# Substitutions in a minibinder against 2-oxo-4-hydroxy-4-carboxy-5-ureidoimidazoline decarboxylase

The target is 2-oxo-4-hydroxy-4-carboxy-5-ureidoimidazoline decarboxylase.

Target sequence: MPAQTRAESPCPTLPGSLTPTTLERFNTDPAEDVERALLACLRSLRWARRLTDHRPYPDLDSLLAAADEAAYDLAPADLSEALAAEALPALPDGVYSAAHMALGAAHAAYESRFGHVFVICVDHTSPNEALNQVLTGIRSRLTNDPEEERVVAAEELRRLAGQRLASYVRDAGPQHSAAPPRGATSHI

Starting binder sequence: PSEEEKEKIYEEQGEHFAEALIKYAKENNPSKEEMEEAIEILRKHFPEEAPEKLAEILKKDAEQ

Predicted complex (target, then binder):
């Protein structure tokens, strides 16, 4: 079995350079360090600074709700810049050569039509399930009008940012588990 | 989009699939079996975009 089947490929939830932290540390760490970590979740300085400036958060749910609200408040230009900063997720080397080829081809077609990388927030699943979700997502969205697709992509980016943040900040306390970002089940 | 616009999108995207797959294959030198698996994945997920034309193009390239 390939050693890298555990990796969340092709759409990883947490950037590879980020080490998880606790809510207590998030609330007390230097602002510069917190902002840098938040920029790895969503490439928007306005979003990162807003979350940093409103510390401390009483619990993880409050942090995730604030993050979702801050993402909804971003101007279209901020969301476009964040989307342009997204990169294709890295697949494990040599594990699924056919999957690399198929995903690369599907993504090239998507990018040719819409001018930006494909973004989707997938649930925690095996690499094969994640691959199928990505391909199915591309399939379903390839025929969208460009303006409709921009709205869908922005929504997925906001959900992905929340997922990354929930993966980055762990409630080390005994009681709380990460809740889904509000953008995943409610909109606007 | 209209049904006509969807059909044009399918045709254009099928061409992009073939181009991307050939480029990837030249850069990575996959086995014939790996190429066939990739084609099957694309046919399964993109039946409208990966028609007989895509399969013919990829078969010719794979024979090299």
């Amino acid at each position: 079995m390939p050693a890298q089947t555990r990796a969340e490929s092709p759409c990883p939830t947490l950037p590879g350079s980020l080490t998880p932290t606790t809510l207590e540390r998030f609330n007390t760490d230097p602002a510069e360090d917190v902002e840098r970590a938040l920029l790895a979740c969503l490439r928007s300085l306005r979003w990162a600074r807003r979350l940093t400036d409103h510390r401390p958060y009483p619990d993880l749910d409050s942090l995730l709700a604030a993050a979702d609200e801050a993402a909804y408040d971003l101007a279209p230009a901020d969301l476009s810049e964040a989307l342009a900063a997204e990169a294709l997720p890295a697949l494990p080397d040599g594990v699924y050569s056919a999957a690399h080829m198929a995903l690369g081809a599907a993504h090239a077609a998507y990018e040719s039509r819409f001018g930006h990388v494909f973004v989707i927030c997938v649930d925690h699943t095996s690499p094969n399930e994640a691959l199928n979700q990505v391909l199915t997502g591309i399939r379903s969205r390839l025929t969208n009008d460009p303006e409709e697709e921009r709205v869908v992509a922005a929504e997925e980016l906001r959900r992905l940012a929340g997922q990354r943040l929930a993966s980055y900040v762990r409630d080390a306390g005994p009681q709380h588990s990460a809740a889904p970002p509000r953008g995943a089940t409610s909109h606007i | 989009p209209s049904e006509e616009e969807k059909e044009k999108i399918y045709e254009e995207q099928g061409e992009h699939f073939a181009e991307a797959l050939i480029k990837y294959a030249k850069e990575n030198n996959p086995s014939k079996e790996e190429m066939e698996e990739a084609i099957e994945i694309l046919r399964k997920h993109f039946p409208e975009e990966a028609p007989e034309k895509l399969a013919e193009i990829l078969k010719k390239d794979a024979e090299q």

Every structure and every effect on binding described here is a computed prediction, not a measurement.

## Step 1: I41L

In the binder's second helix, I41 rests against the target's A98 and A102. Its replacement by leucine is computed to be neutral, and the starting design remains the running best.

L41 keeps A102, gives up A98 and reaches the target's A99 and L135, while the binder's M35 loses touch with the target's M101. The two isomers are similarly hydrophobic, and the change seems to trade one patch of nonpolar surface for another.

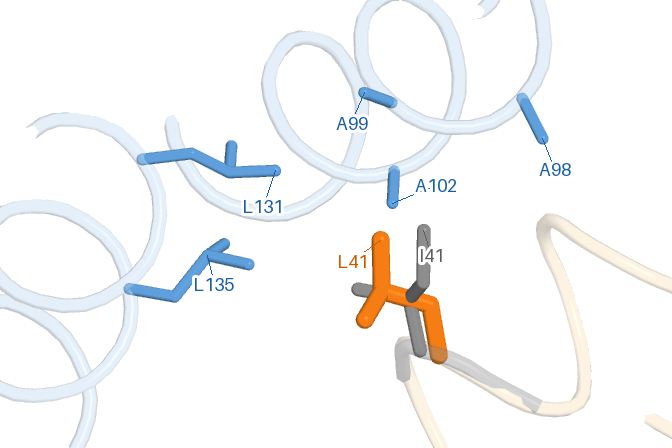
I41L beside target residues A98, A99, A102 and L135, with the old side chain in gray, the new one in orange and the target's residues in blue. Dashes in these pictures mark polar contacts in a single prediction; the text counts only contacts that most of the models share.

## Step 2: F17V

The binder's F17, in the first helix, covers three target alanines, A105, A106 and A109. With valine in its place, the design scores level with the running best, and the substitution is not kept.

V17 reaches only A105, and the binder's F46 loses the target's I138. However, the binder's Y10 now lies against the target's R139 and L142 and forms a hydrogen bond with the R139 backbone. These gains may offset the lost packing, and the aromatic ring at position 17 appears dispensable.

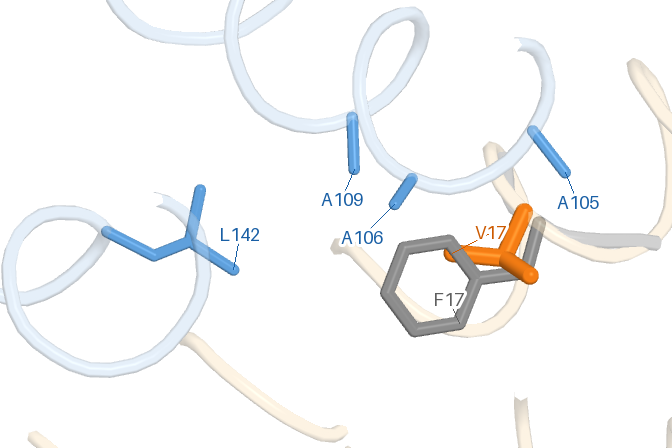
F17V with target residues A105, A106, A109 and L142.

## Step 3: A38G and F46V

A38, in the binder's second helix, sits against the target's A98 and M101. F46, in the loop after that helix, contacts the target's A106, L135, I138, R139 and L142. Changing them to glycine and valine is predicted to impair binding severely, and neither change is retained.

The model finds no reliable placement for this binder, so its contacts cannot be described. Glycine removes a methyl group and tends to destabilize helices, while valine is probably too short to span the surface that phenylalanine covers. Either could be responsible.

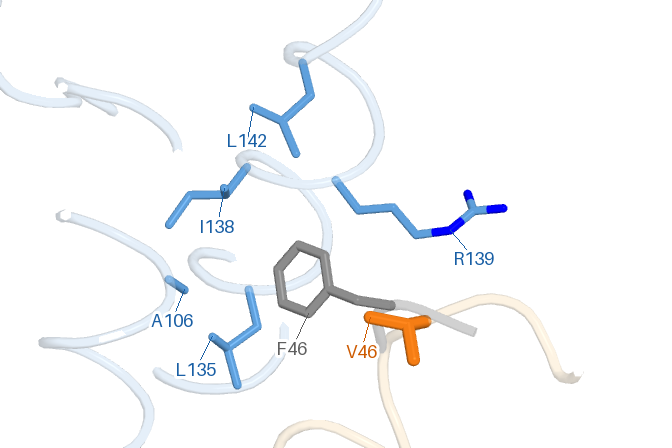
F46V with target residues A106, L135, I138, R139 and L142.

## Step 4: M35D and I41V

Both substitutions fall in the binder's second helix, where M35 touches the target's M101 and I41 touches A98 and A102. The pair is strongly disfavored by the calculation, leaving the starting design in place.

Again the predicted arrangement is too uncertain to interpret. Aspartate would bring a charge close to a nonpolar target side chain, and valine would shorten the reach of position 41. Both residues also form helices less readily than those they replace, and their effects cannot be separated here.

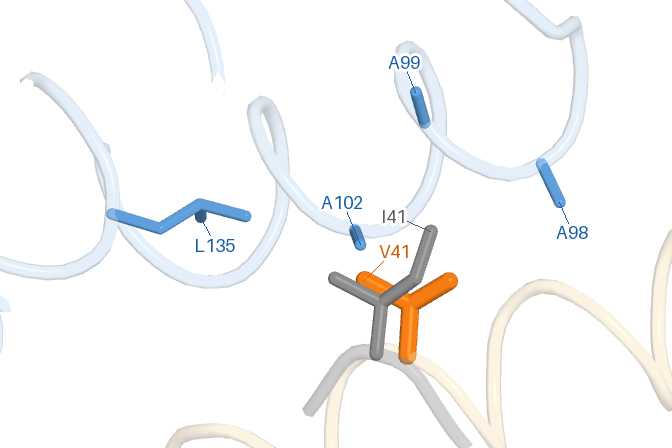
I41V with target residues A98, A99, A102 and L135.

## Step 5: F17I

The binder's F17, lying over the target's A105, A106 and A109, is now changed to isoleucine. This substitution is predicted to improve binding, and the variant becomes the running best.

I17 contacts A105 and A109 but not A106, and the binder's M35 slips away from the target's M101. The contacts alone therefore do not explain the gain. One possibility is that an aliphatic chain fits these closely spaced alanines better than a rigid ring does, provided that it is long enough: isoleucine reaches A109, whereas valine does not.

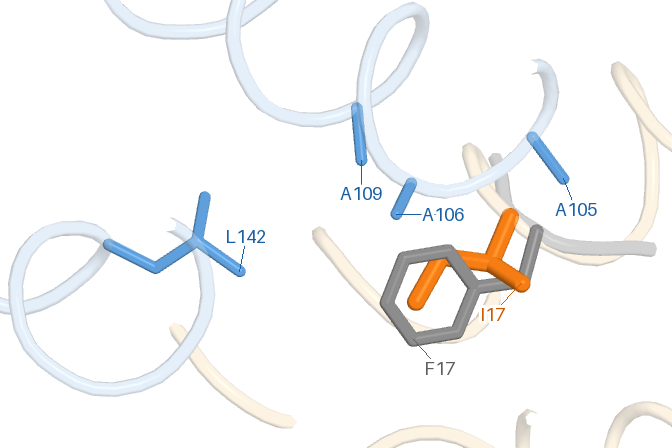
F17I with target residues A105, A106, A109 and L142.

## Step 6: Q13R

In the running best, Q13 of the binder's first helix lies against the target's A109, R113 and L142. Arginine at this position is expected to reduce affinity sharply and is not adopted.

The new side chain touches the target's L142 and T143 and donates a hydrogen bond to the L142 backbone, but it also places a positive charge near the target's R113. Elsewhere, the binder's H45 gains a backbone hydrogen bond to the target's R139, and its Y10 loses T143. Repulsion between the two arginines is the likeliest cause, apparently outweighing the added hydrogen bonds.

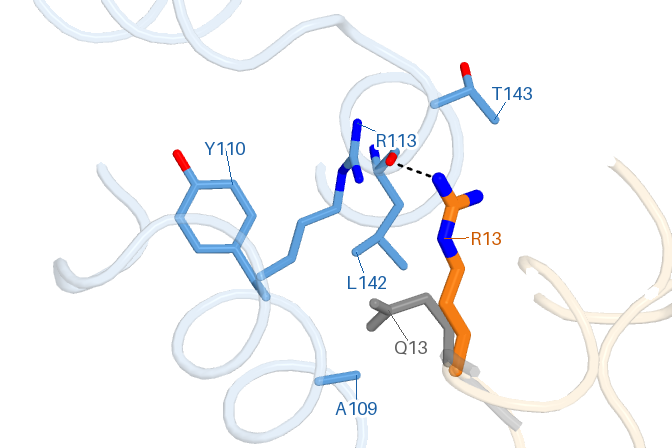
Q13R with target residues A109, Y110, R113, L142 and T143.

## Step 7: P30E and F46R

The binder's P30, in the loop between its first two helices, touches the target's M101, while F46 contacts A106, I138, R139 and L142. With glutamate and arginine at these positions, the design scores far below the running best and is set aside.

No dependable model of the complex emerges. Arginine at position 46 would put a charge on a largely hydrophobic patch, next to the like-charged target residue R139. Glutamate may also loosen a loop that proline restrains, so the loss cannot be assigned to either change alone.

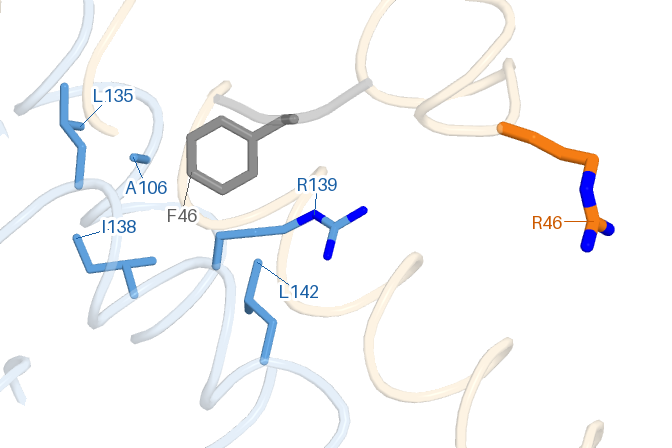
F46R, with the variant superimposed on the earlier design's pose, beside target residues A106, L135, I138, R139 and L142.

## Step 8: E37D and F46M

E37, in the binder's second helix, leans on the target's A98, and F46 lies against A106, I138, R139 and L142. Aspartate and methionine together leave predicted binding essentially unchanged, so the F17I design remains the running best.

D37 only grazes A98, and M46 keeps just A106 and R139. The binder's L21 gains the target's A105, and its P47 contacts R139 as E49 ceases to do so. A long, flexible hydrophobic chain thus seems an adequate stand-in for the ring, at least with these adjustments around it.

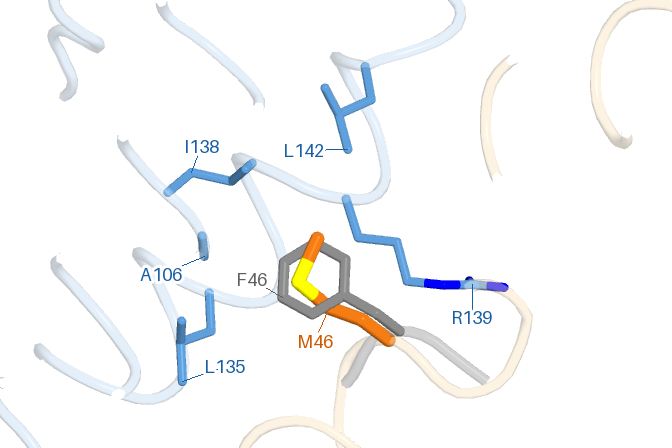
F46M with target residues A106, L135, I138, R139 and L142.

## Step 9: H16Q and I17M

These positions are neighbors in the binder's first helix. H16 touches the target's A109 and S112 and forms a hydrogen bond with the latter, while I17 touches A105 and A109. The double substitution is computed to be favorable, and both changes join the new running best.

Q16 retains the packing against A109 and S112 without the hydrogen bond. M17 spans A105, A106 and A109, and the binder's L21 gains A105. Methionine may combine the reach of phenylalanine with the ability to mold itself to the alanines, and both new residues are good helix formers. Since neither change is tested alone, the gain belongs to the pair.

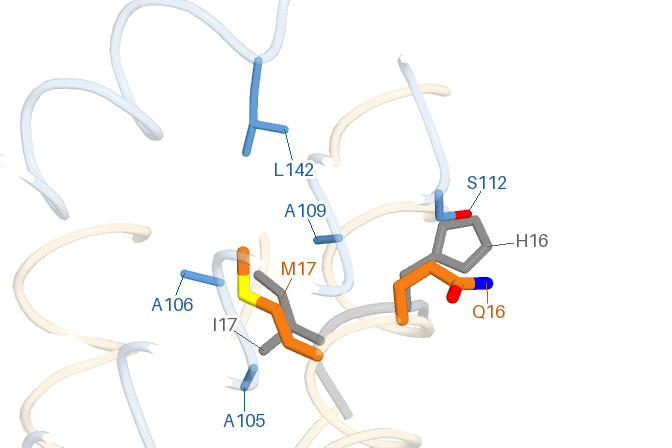
I17M and H16Q with target residues A105, A106, A109, S112 and L142.

## Step 10: F46Y

Tyrosine adds a hydroxyl group to the binder's F46, which in the running best contacts the target's A106, L135, I138, R139 and L142. The calculation shows no clear preference between the two, and phenylalanine stays.

Y46 preserves all of this packing and adds a hydrogen bond to the L135 backbone, while the binder's P47 settles against R139. The new bond may do little more than repay the cost of removing the hydroxyl from water.

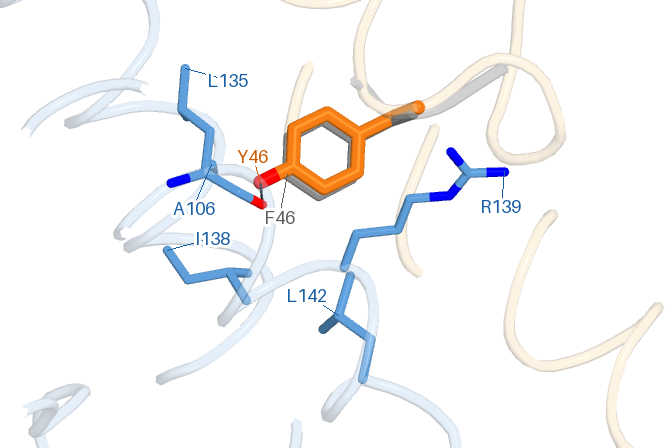
F46Y with target residues A106, L135, I138, R139 and L142.

## Step 11: A38R and P47W

The binder's A38 faces the target's A98 and M101, whereas the loop residue P47 only brushes R139. Introducing arginine and tryptophan, respectively, is computed to be highly unfavorable, and the running best is unchanged.

The binder can no longer be positioned with confidence. Alanine's contacts imply a close approach of the helices, which probably leaves little room for arginine. Tryptophan could also reshape the loop that presents F46. Both changes tried at position 38 accompany large predicted losses, but each comes with a second substitution.

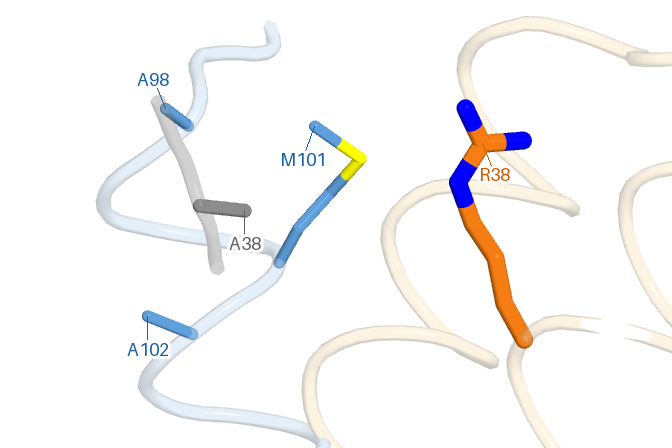
A38R, with the variant superimposed on the earlier design's pose, beside target residues A98, M101 and A102.

## Step 12: I41L

Leucine again replaces the binder's I41, this time in the design carrying Q16 and M17, where isoleucine still contacts the target's A98 and A102. No appreciable change in affinity is expected, and I41 is retained.

L41 touches A102 and L135. The binder's E37 loses the target's A98, and its P1 picks up T143. As in step 1, leucine shifts from A98 toward L135, suggesting that the site accepts either isomer.

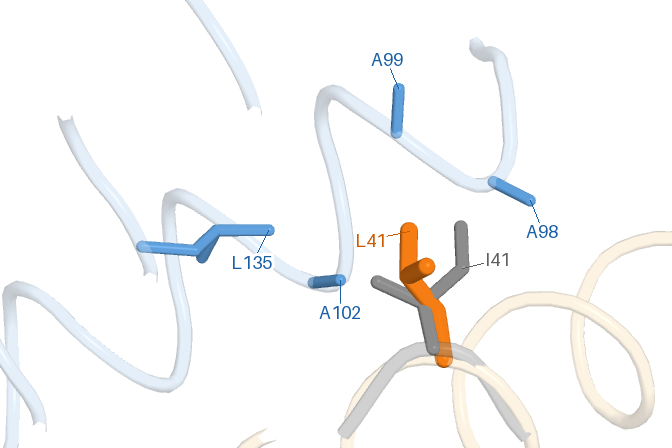
I41L with target residues A98, A99, A102 and L135.

## Step 13: Y24L

Y24, late in the binder's first helix, lies against the target's M101. The leucine variant scores about the same as the running best and is not carried forward.

L24 keeps M101 and adds the target's G104. The binder's P47 gains R139, while its M17 loses A105. Position 24 appears to supply nonpolar cover for M101, which requires neither a ring nor a hydroxyl.

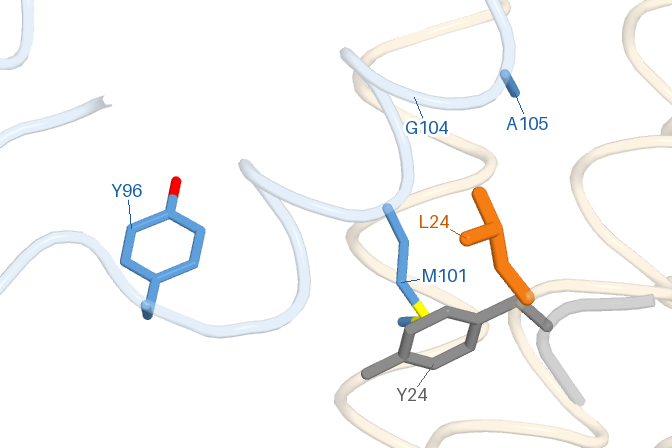
Y24L with target residues Y96, M101, G104 and A105.

## Step 14: Q16M

The binder's Q16, which touches the target's A109 and S112, is changed to methionine. The substitution is predicted neither to improve nor to impair binding appreciably, so glutamine remains.

M16 contacts the same residues. That a polar and a nonpolar chain of similar length serve equally well suggests a partly exposed position where polarity matters little.

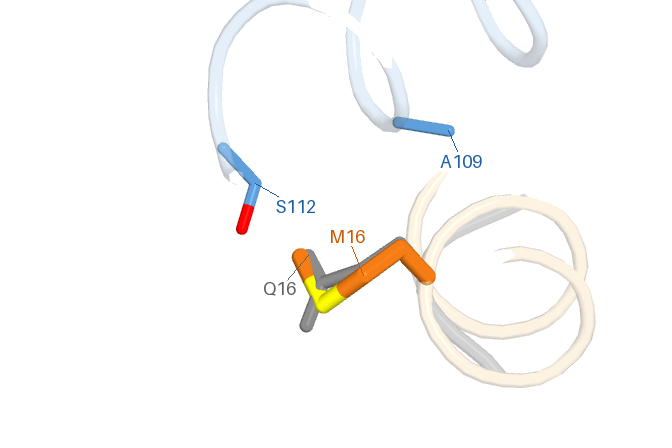
Q16M with target residues A109 and S112.

## Step 15: Y10L and Q13A

In the binder's first helix, Y10 touches the target's T143, and Q13 touches A109, R113 and L142. Their replacement by leucine and alanine is computed to be roughly neutral, and neither is kept.

L10 contacts R139 as well as T143, while A13 retains only L142. The binder's E48 also forms a salt bridge with the target's R139, which may compensate for the lost packing. Glutamine seems inessential at position 13, consistent with the penalty in step 6 arising from what arginine introduces.

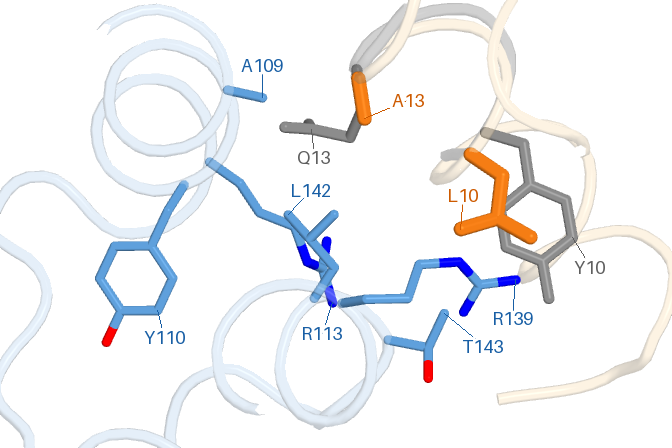
Q13A and Y10L with target residues A109, Y110, R113, R139, L142 and T143.

## Step 16: M35F and F46H

M35, in the binder's second helix, now makes only marginal contact with the target's M101, while F46 covers A106, L135, I138, R139 and L142. Phenylalanine and histidine at these positions are disfavored by the calculation and are not adopted.

F35 rests on M101. H46 forms a hydrogen bond with the L135 backbone and touches I138 and R139, but no longer packs against A106, L135 or L142. The binder's E37 gains the target's Y96, and its E48 forms a salt bridge with R139. The smaller, more polar ring may cover the hydrophobic patch too poorly for these gains to compensate, although methionine is tolerated with reduced packing in step 8, and M35F could contribute.

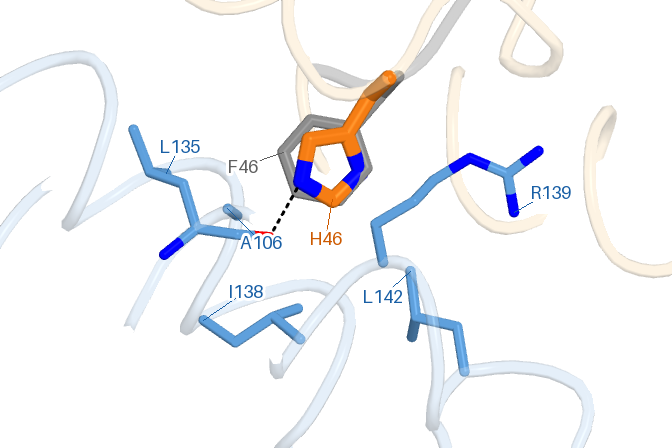
F46H with target residues A106, L135, I138, R139 and L142.

## The resulting design

The best design overall is that of step 9, which differs from the start by H16Q and F17M, the latter reached by way of isoleucine. It scores above the starting design, and its interface is predicted with confidence.

Final binder sequence: PSEEEKEKIYEEQGEQMAEALIKYAKENNPSKEEMEEAIEILRKHFPEEAPEKLAEILKKDAEQ

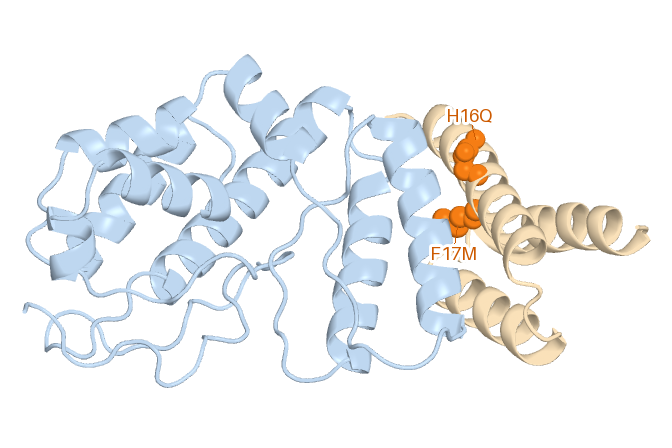
The whole final complex, with the target in pale blue, the binder in pale orange and the side chains that differ from the start as orange spheres.

## What the predictions favor at this site

The predictions favor nonpolar side chains fitted closely to the target's alanine-rich helix from A98 to A109 and to the adjoining patch of L135, I138 and L142. Binder position 17 does best with a fairly long aliphatic chain: isoleucine, or methionine paired with Q16. Position 46 suits a large, mostly hydrophobic residue, with phenylalanine, tyrosine and, alongside E37D, methionine faring alike. Position 41 accepts isoleucine or leucine, and position 38 is safest as alanine. The binder's A20, L21, L42, H45 and E49, the last forming a salt bridge with the target's R139, also belong to the modelled interface but are never varied. Positions 10, 16 and 24 tolerate the uncharged replacements tried.

The clearest thing to avoid is a positive charge at binder position 13, beside the target's R113. Paired substitutions also caution, less conclusively, against valine, arginine or histidine at 46, glycine or arginine at 38, valine at 41, tryptophan at 47, and acidic residues at 30 or 35 near the target's M101. Added hydrogen bonds and salt bridges do not by themselves improve predicted binding in this series, which suggests that the fit of the nonpolar surfaces matters more.